A tryptophan on a strand of Immunity protein 8, from Paenibacillaceae, is the landmark of a site that spans strands, loops and a helical stretch. The binder modelled against it is a nanobody of 123 residues. Every structure and binding outcome here is computed, and none is measured.

Target sequence: MLIHKKEDYILIKPSLKFLGVAFPPDSDDDFWVVLSAEIGEEGSKGVDVFYFNLTTPKRLMYVLQNQKAVFKRGLIIVDKYDYETAKKIIQDIILECKGETWHEVRSNIMKYCMSEYGD

Starting nanobody: EVQLVESGGGLVQPGGSLRLSCAASGFNISNNYIIGWVRRAPGKGEELVAYIYPEFLNTWYADSVKGRFTISADISKNTAYLQMNSLRVEDTAVYYCARAPAYYLYRGKFDYWGQGTLVTVSS

A model of the two together, with the target as the first chain:
């Protein structure tokens, strides 16, 4: 009965508004940093804050010497620190997180990361 | 209740060493927290000296102390440490231990602070 109206909706498209790191690493290939991503609806000013973890194989190997496994939502593994590469990766991830409401978009984004509220 | 208790400060000669401790209670330091050491010296304001992200052993040091100070954590004791070697008169300050959730780093805010421990470096 209401199927027609669902097909008329325009999907909300998330957009990365700002990506921050407080302290870039001293080493390009041995680090673990948290990236703070301000993501909001394309064309709107409002944002929610999300957190991604960025690390390298060298740091992961060091951590695994002291732990049996690493399990972390929003873990991005790169060969070296490059802010523009990290930004592009996050932009590409969120492009797949469209939805009919901001709540749905936010829920899709959170499959890949943590929000500022630790959900 | 969240608490941070510093210890290990004192009087030391230039070139000497001290080890500061920060015993945490009311939270687990390995659960998405950053522990930092901030110092306040007369006329110089606040300086972030070092921080550690204990879960992944990631550390950072200010240029003023790099190579001389080492931050570490013992998760089993819920305690962070600052080993200070090759101390200089300009390292004289009150040293505070502080906590932030890991995601607060880009905002530059620590949400809980200890009461501080005095380090005096003089002949």
């Amino acid at each position: 009965m209401l199927i027609h109206k669902k097909e008329d909706y325009i999907l909300i498209k998330p957009s990365l508004k700002f990506l921050g790191v407080a302290f870039p690493p001293d080493s390009d290939d041995d680090f673990w940093v948290v990236l703070s991503a301000e993501i909001g609806e394309e064309g709107s000013k409002g944002v929610d804050v999300f957190y991604f973890n960025l690390t390298t194989p060298k740091r992961l190997m060091y951590v695994l010497q002291n732990q049996k496994a690493v399990f972390k939502r929003g873990l991005i593994i790169v060969d070296k620190y490059d802010y523009e590469t990290a930004k592009k990766i996050i932009q590409d991830i969120i492009l797949e997180c469209k939805g009919e409401t901001w709540h749905e978009v936010r829920s899709n984004i959170m499959k890949y990361c943590m929000s500022e509220y630790g959900d | 209740e969240v608490q941070l208790v510093e210890s290990g400060g004192g009087l030391v000669q230039p070139g000497g060493s001290l080890r500061l401790s920060c015993a945490a209670s009311g939270f687990n330091i390995s659960n998405n927290y950053i522990i930092g050491w901030v110092r306040r010296a007369p006329g110089k304001g606040e300086e972030l000296v070092a921080y550690i992200y204990p879960e992944f052993l990631n550390t950072w040091y200010a240029d003023s102390v790099k190579g001389r100070f080492t931050i570490s954590a013992d998760i089993s004791k819920n305690t962070a440490y600052l080993q200070m070697n090759s101390l200089r008169v300009e390292d004289t300050a009150v040293y505070y231990c502080a906590r932030a959730p890991a995601y607060y780093l880009y905002r530059g805010k620590f949400d809980y602070w200890g009461q501080g421990t005095l380090v005096t470096v003089s002949s």

Residues are numbered sequentially along each chain, not by an antibody scheme. At the start, the binder's CDR2 loop meets that tryptophan, Trp32, and the target's helix, while CDR3 lies against the strands. Each candidate is made from the working design, the best so far, and compared with it.

Would Y51F hurt the binder's grip on the target? No, predicted binding holds steady. The binder's Tyr51, in CDR2, rests against the target's Phe23, and phenylalanine does the same, so the hydroxyl seems dispensable. The working design keeps tyrosine.

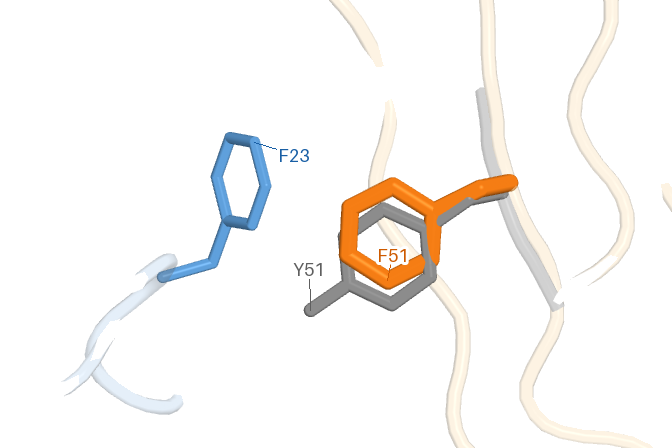
Y51F beside the target's Phe23, with the old side chain gray, the new one orange and the target's residues blue. Dashes in these pictures mark polar contacts in a single prediction; the discussion ignores those that don't recur across predictions.

How would L57F change the interaction? It is predicted to strengthen it. In CDR2, Leu57 touches the target's Tyr62 and makes a backbone hydrogen bond to its Arg59. Phenylalanine keeps both and also reaches Val63 and Asn66, so the broad ring probably covers the helix better. Elsewhere, the binder's Asn58 gains a hydrogen bond to Arg59, and its Leu105 leaves the target's Phe23. L57F is carried forward.

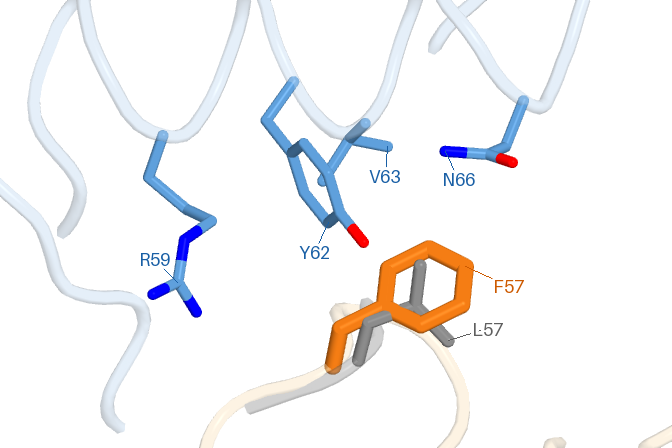
L57F with the target's Arg59, Tyr62, Val63 and Asn66.

If Y103T were made, would binding suffer? Yes, modelled binding suffers. Tyr103, in CDR3, lies against the target's Tyr51 and Glu116, with hydrogen bonds to Ser36 and the Glu116 backbone. Threonine retains only the Tyr51 contact, and hydrogen bonds from other binder residues disappear too. It is probably too short to span this surface, and Tyr103 stays.

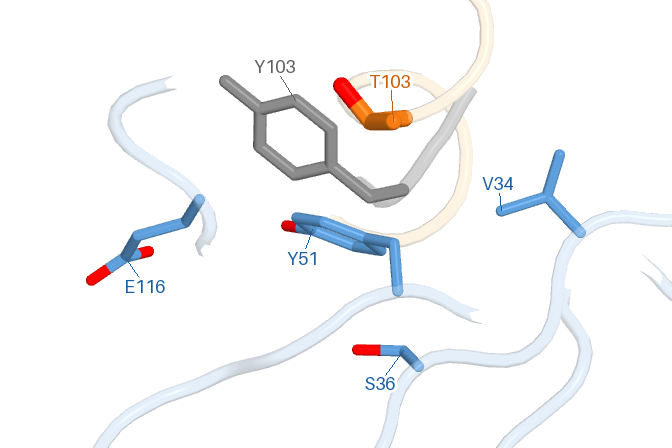
Y103T with the target's Val34, Ser36, Tyr51 and Glu116.

Does Y51F+F56W reduce binding? Yes, the predicted reduction is large. Beforehand, the binder's Tyr51 touches the target's Phe23, and its Phe56, also in CDR2, nestles among the target's Trp32, Val63 and Lys72. The candidate cannot be placed reliably, so its contacts are unknown. Since Y51F alone is neutral in the starting design, suspicion falls on tryptophan being too bulky at 56. Neither mutation is kept.

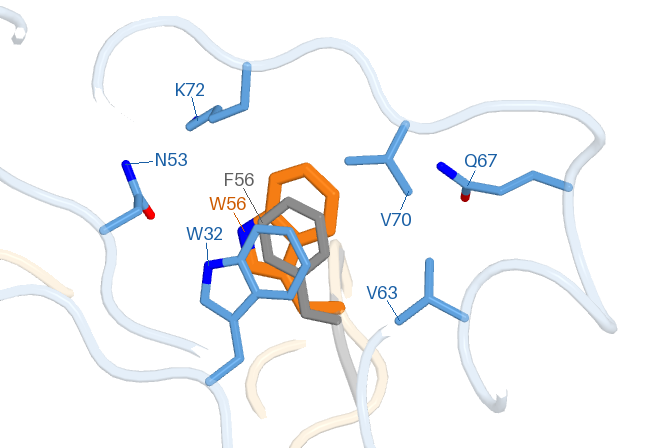
F56W with the target's Trp32, Asn53, Val63, Gln67, Val70 and Lys72.

Is F57R a gain or a loss for binding? Seemingly a loss, by prediction. Arginine still touches the target's Tyr62 and forms a hydrogen bond to Asn66, but gives up the ring's packing against Val63 and Asn66 and the backbone bond to Arg59. A flexible, charged chain appears to cover this helix poorly. Phe57 stays.

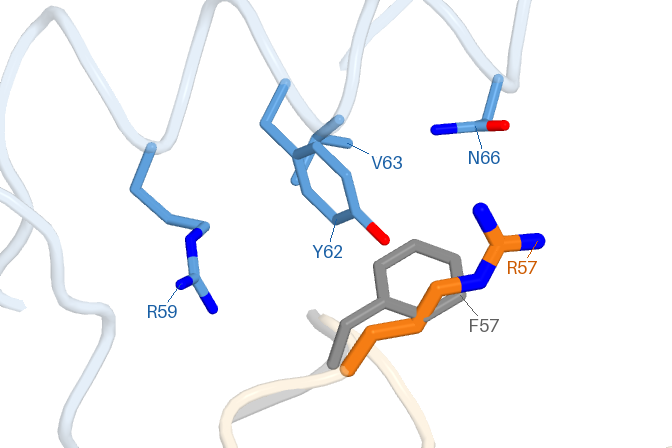
F57R with the target's Arg59, Tyr62, Val63 and Asn66.

Gain, loss or no change from F57E? A predicted loss. Glutamate touches and hydrogen-bonds to the target's Tyr62 but lets go of Arg59, Val63 and Asn66. With either charge faring worse, lost ring packing is the likely common cause. The mutation is dropped.

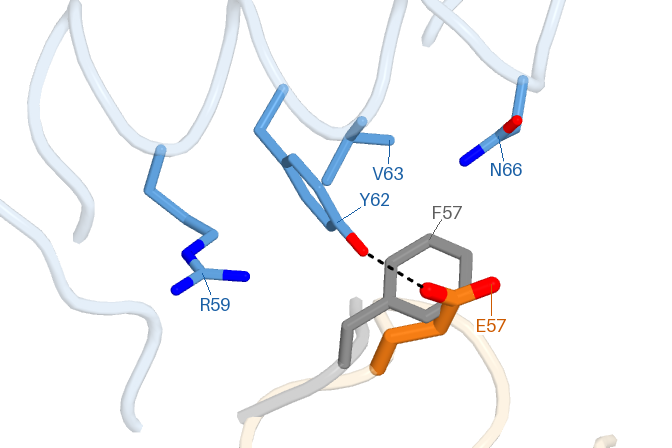
F57E with the target's Arg59, Tyr62, Val63 and Asn66.

Would N58Q hurt the binder's grip? No, it is expected to improve it. Asn58, in CDR2, rests on the target's Trp32 and hydrogen-bonds to that residue's backbone and to Arg59. Glutamine preserves all this and adds contact with the target's Phe31. Its extra methylene plausibly supplies reach without sacrificing the amide. Although some CDR1 and CDR3 contacts lapse, N58Q joins the working design.

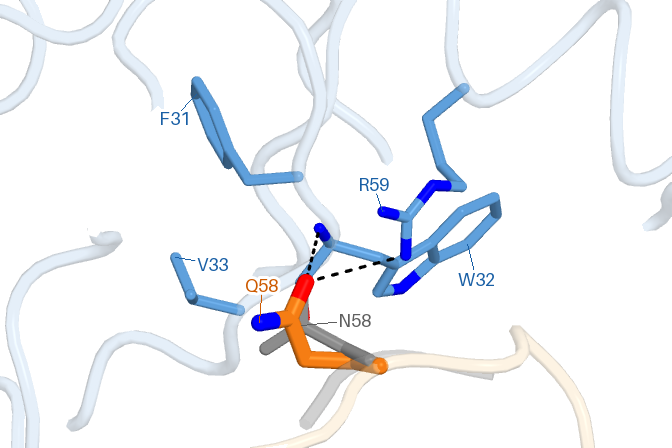
N58Q with the target's Phe31, Trp32, Val33 and Arg59.

How would Y53M change the interaction? It likely wouldn't, according to the prediction. Tyr53, in CDR2, lies against the target's Trp32 and Val34, and methionine meets the same residues. This nonpolar patch apparently does not require an aromatic partner. The working design is unchanged.

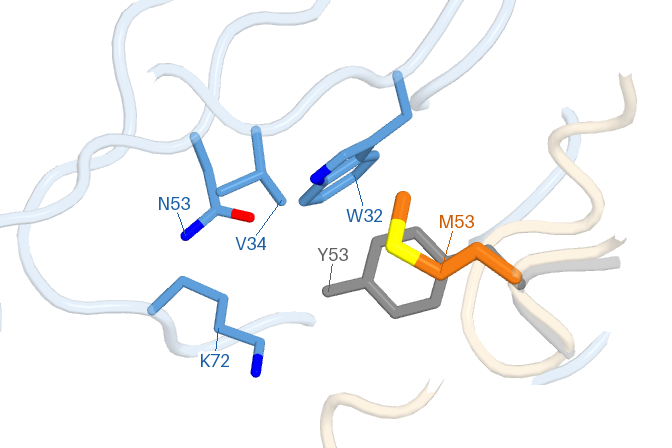
Y53M with the target's Trp32, Val34, Asn53 and Lys72.

If F57Y were made, would binding suffer? No, it is predicted to hold steady. Tyrosine covers the target's Tyr62, Val63 and Asn66 just as phenylalanine does, which suggests that the shared ring is what counts. The binder's Asn32 and Glu55 pick up hydrogen bonds without evident benefit, and Phe57 remains.

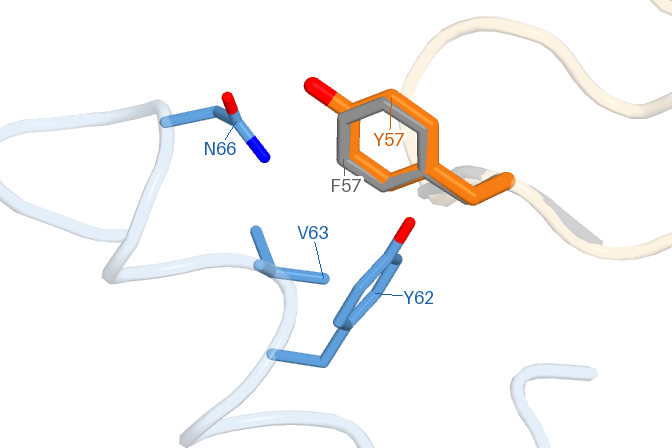
F57Y with the target's Tyr62, Val63 and Asn66.

Does Y53L reduce binding? No, it increases computed binding. Leucine only grazes the target's Trp32 and Val34, where tyrosine sits snugly, so its own contacts do not explain the gain. However, the binder's Ala102 regains contact with Val34, and its Tyr103 again hydrogen-bonds to the target's Glu116 backbone. A compact side chain may let CDR3 settle more closely. Y53L is carried forward.

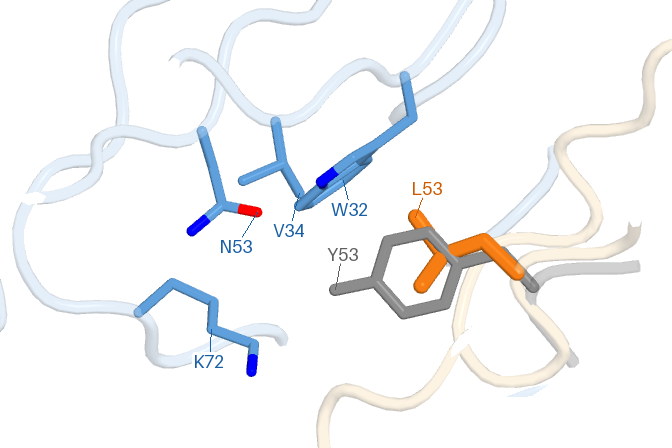
Y53L with the target's Trp32, Val34, Asn53 and Lys72.

Would you call F57H+R107N a gain or a loss? Seemingly a large loss in predicted binding. Histidine keeps the target's Tyr62 and Val63 but loses Asn66 and the backbone bond to Arg59. In CDR3, Arg107 brushes the target's Val49 and Glu116, whereas asparagine finds no lasting partner, and the binder's Ala102 and Tyr103 also shed contacts. A smaller, more polar ring could be responsible, as could removing a positive charge near a glutamate. The effects cannot be separated, and both mutations are dropped.

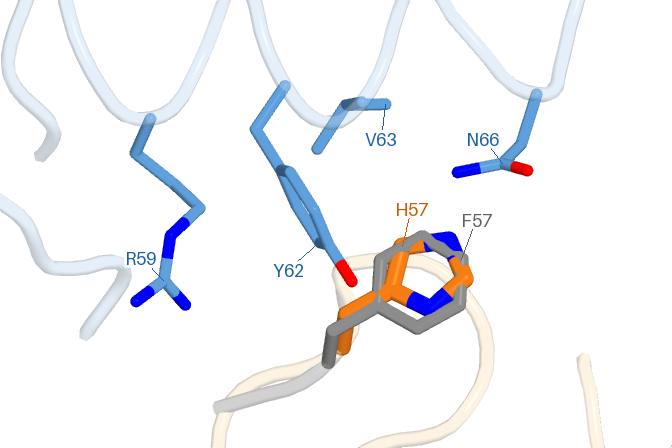
F57H with the target's Arg59, Tyr62, Val63 and Asn66.

Gain, loss or no change from Y104L+G108L? A predicted gain. Both positions lie in CDR3. Tyr104 only skims the target's Glu116, and leucine there makes no lasting contact. Gly108 has no steady partner, but leucine in its place reaches the target's Phe23. That added nonpolar contact is a plausible explanation, although neither mutation is tested alone. Both enter the working design.

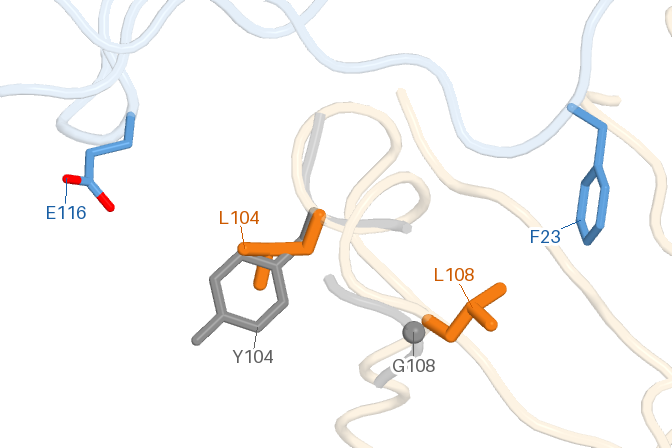
Y104L+G108L with the target's Phe23 and Glu116.

Would L53K+A102V hurt the binder's grip? Yes, it is predicted to weaken it greatly. Lys53 presses against the target's Val34, which leucine only grazes. In CDR3, Val102 keeps alanine's contact with Val34 and adds the target's Tyr51, while the binder's Gln58 loses the target's Phe31. A charge on a nonpolar patch, crowding at 102, or both could be the cause. Neither mutation is kept.

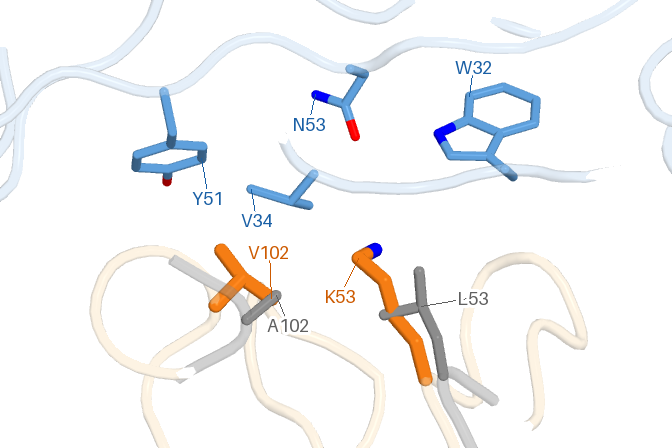
L53K+A102V with the target's Trp32, Val34, Tyr51 and Asn53.

How would Q58W change the interaction? It is expected to weaken it. Tryptophan spreads over the target's Asp30, Phe31, Trp32 and Arg59 and keeps the bond to the Trp32 backbone. Yet glutamine's hydrogen bond to Arg59 goes, as does the backbone bond between the binder's Phe56 and that arginine. Wider coverage apparently does not repay these polar losses, and Gln58 stays.

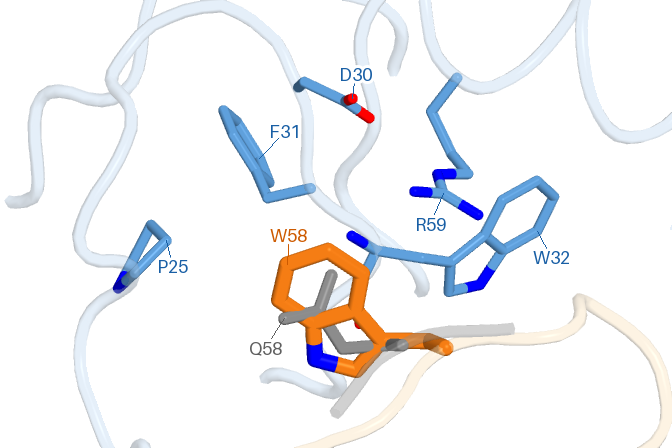
Q58W with the target's Pro25, Asp30, Phe31, Trp32 and Arg59.

If Y106L were made, would binding suffer? Yes, modelled binding suffers badly. Tyr106, in CDR3, lies across the target's Phe18, Gly20, Val21 and Ser36 and hydrogen-bonds to Glu38. Leucine touches only Gly20, Val21 and Ala22, and the salt bridge from the binder's Arg107 to Glu38 also disappears. A flat ring with a polar tip seems well suited to these strands, and leucine offers neither feature. Tyr106 is retained.

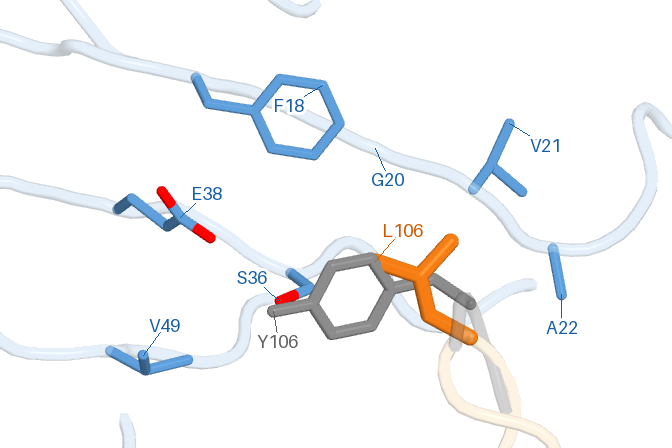
Y106L with the target's Phe18, Gly20, Val21, Ala22, Ser36, Glu38 and Val49.

Does N31D reduce binding? No, predicted binding holds. Neither asparagine nor aspartate at this CDR1 position stays in touch with the target, so the new charge probably has little to act on. The working design keeps Asn31.

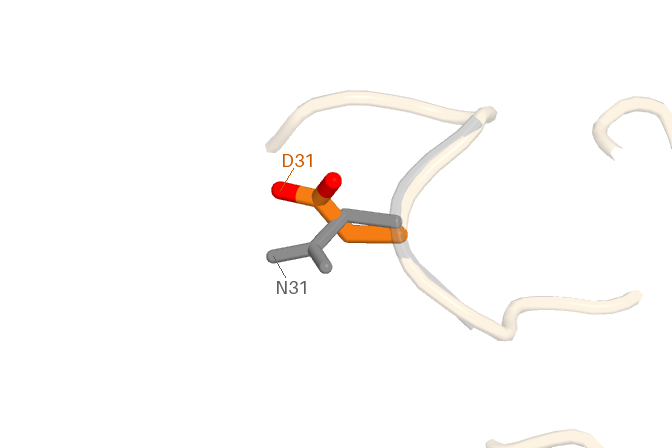
N31D, with no target residue near enough to be drawn.

Is Q58E a gain or a loss, in your view? Seemingly neither, as the prediction is a wash. Glutamate keeps glutamine's contacts with the target's Phe31 and Trp32 and turns the hydrogen bond with Arg59 into a salt bridge, while the binder's Leu48 leaves the target's Phe23. The cost of stripping water from a charge may cancel the added attraction. Gln58 remains.

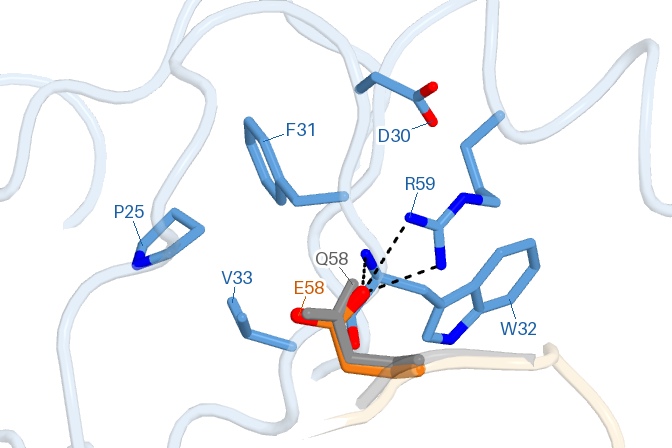
Q58E with the target's Pro25, Asp30, Phe31, Trp32, Val33 and Arg59.

The best design overall carries Y53L+L57F+N58Q+Y104L+G108L. It is predicted to bind far better than the start, and its interface is modelled with confidence.

Final nanobody: EVQLVESGGGLVQPGGSLRLSCAASGFNISNNYIIGWVRRAPGKGEELVAYILPEFFQTWYADSVKGRFTISADISKNTAYLQMNSLRVEDTAVYYCARAPAYLLYRLKFDYWGQGTLVTVSS

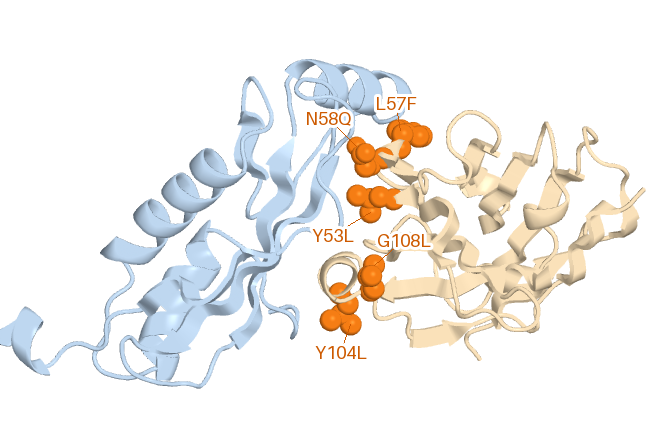
The whole final complex, with the target pale blue, the binder pale orange and the side chains that differ from the start as orange spheres.

In CDR2, the predictions favor Phe56 against the target's Trp32, Val63 and Lys72, and phenylalanine or tyrosine at 57 to cover the helix. Binder position 58 does best with glutamine or glutamate, long enough to reach the target's Phe31 while bonding to Arg59 and the Trp32 backbone. Leucine is preferred at binder position 53, and either tyrosine or phenylalanine serves at 51.

In CDR3, they favor Tyr103 and Tyr106, whose rings lie on the strands and whose hydrogen bonds reach the target's Glu116 backbone and Glu38, respectively. Leu104 and Leu108 are favored as a pair, the latter joining the binder's Leu48, Tyr51 and Trp60 around the target's Phe23.

The predictions argue against charge at binder position 57, tryptophan at 58 and probably at 56, and smaller replacements for Tyr103 or Tyr106. They also disfavor F57H+R107N and L53K+A102V as combinations. An added contact or salt bridge does not by itself improve predicted binding, so each side chain is best judged by what it preserves as well as what it adds.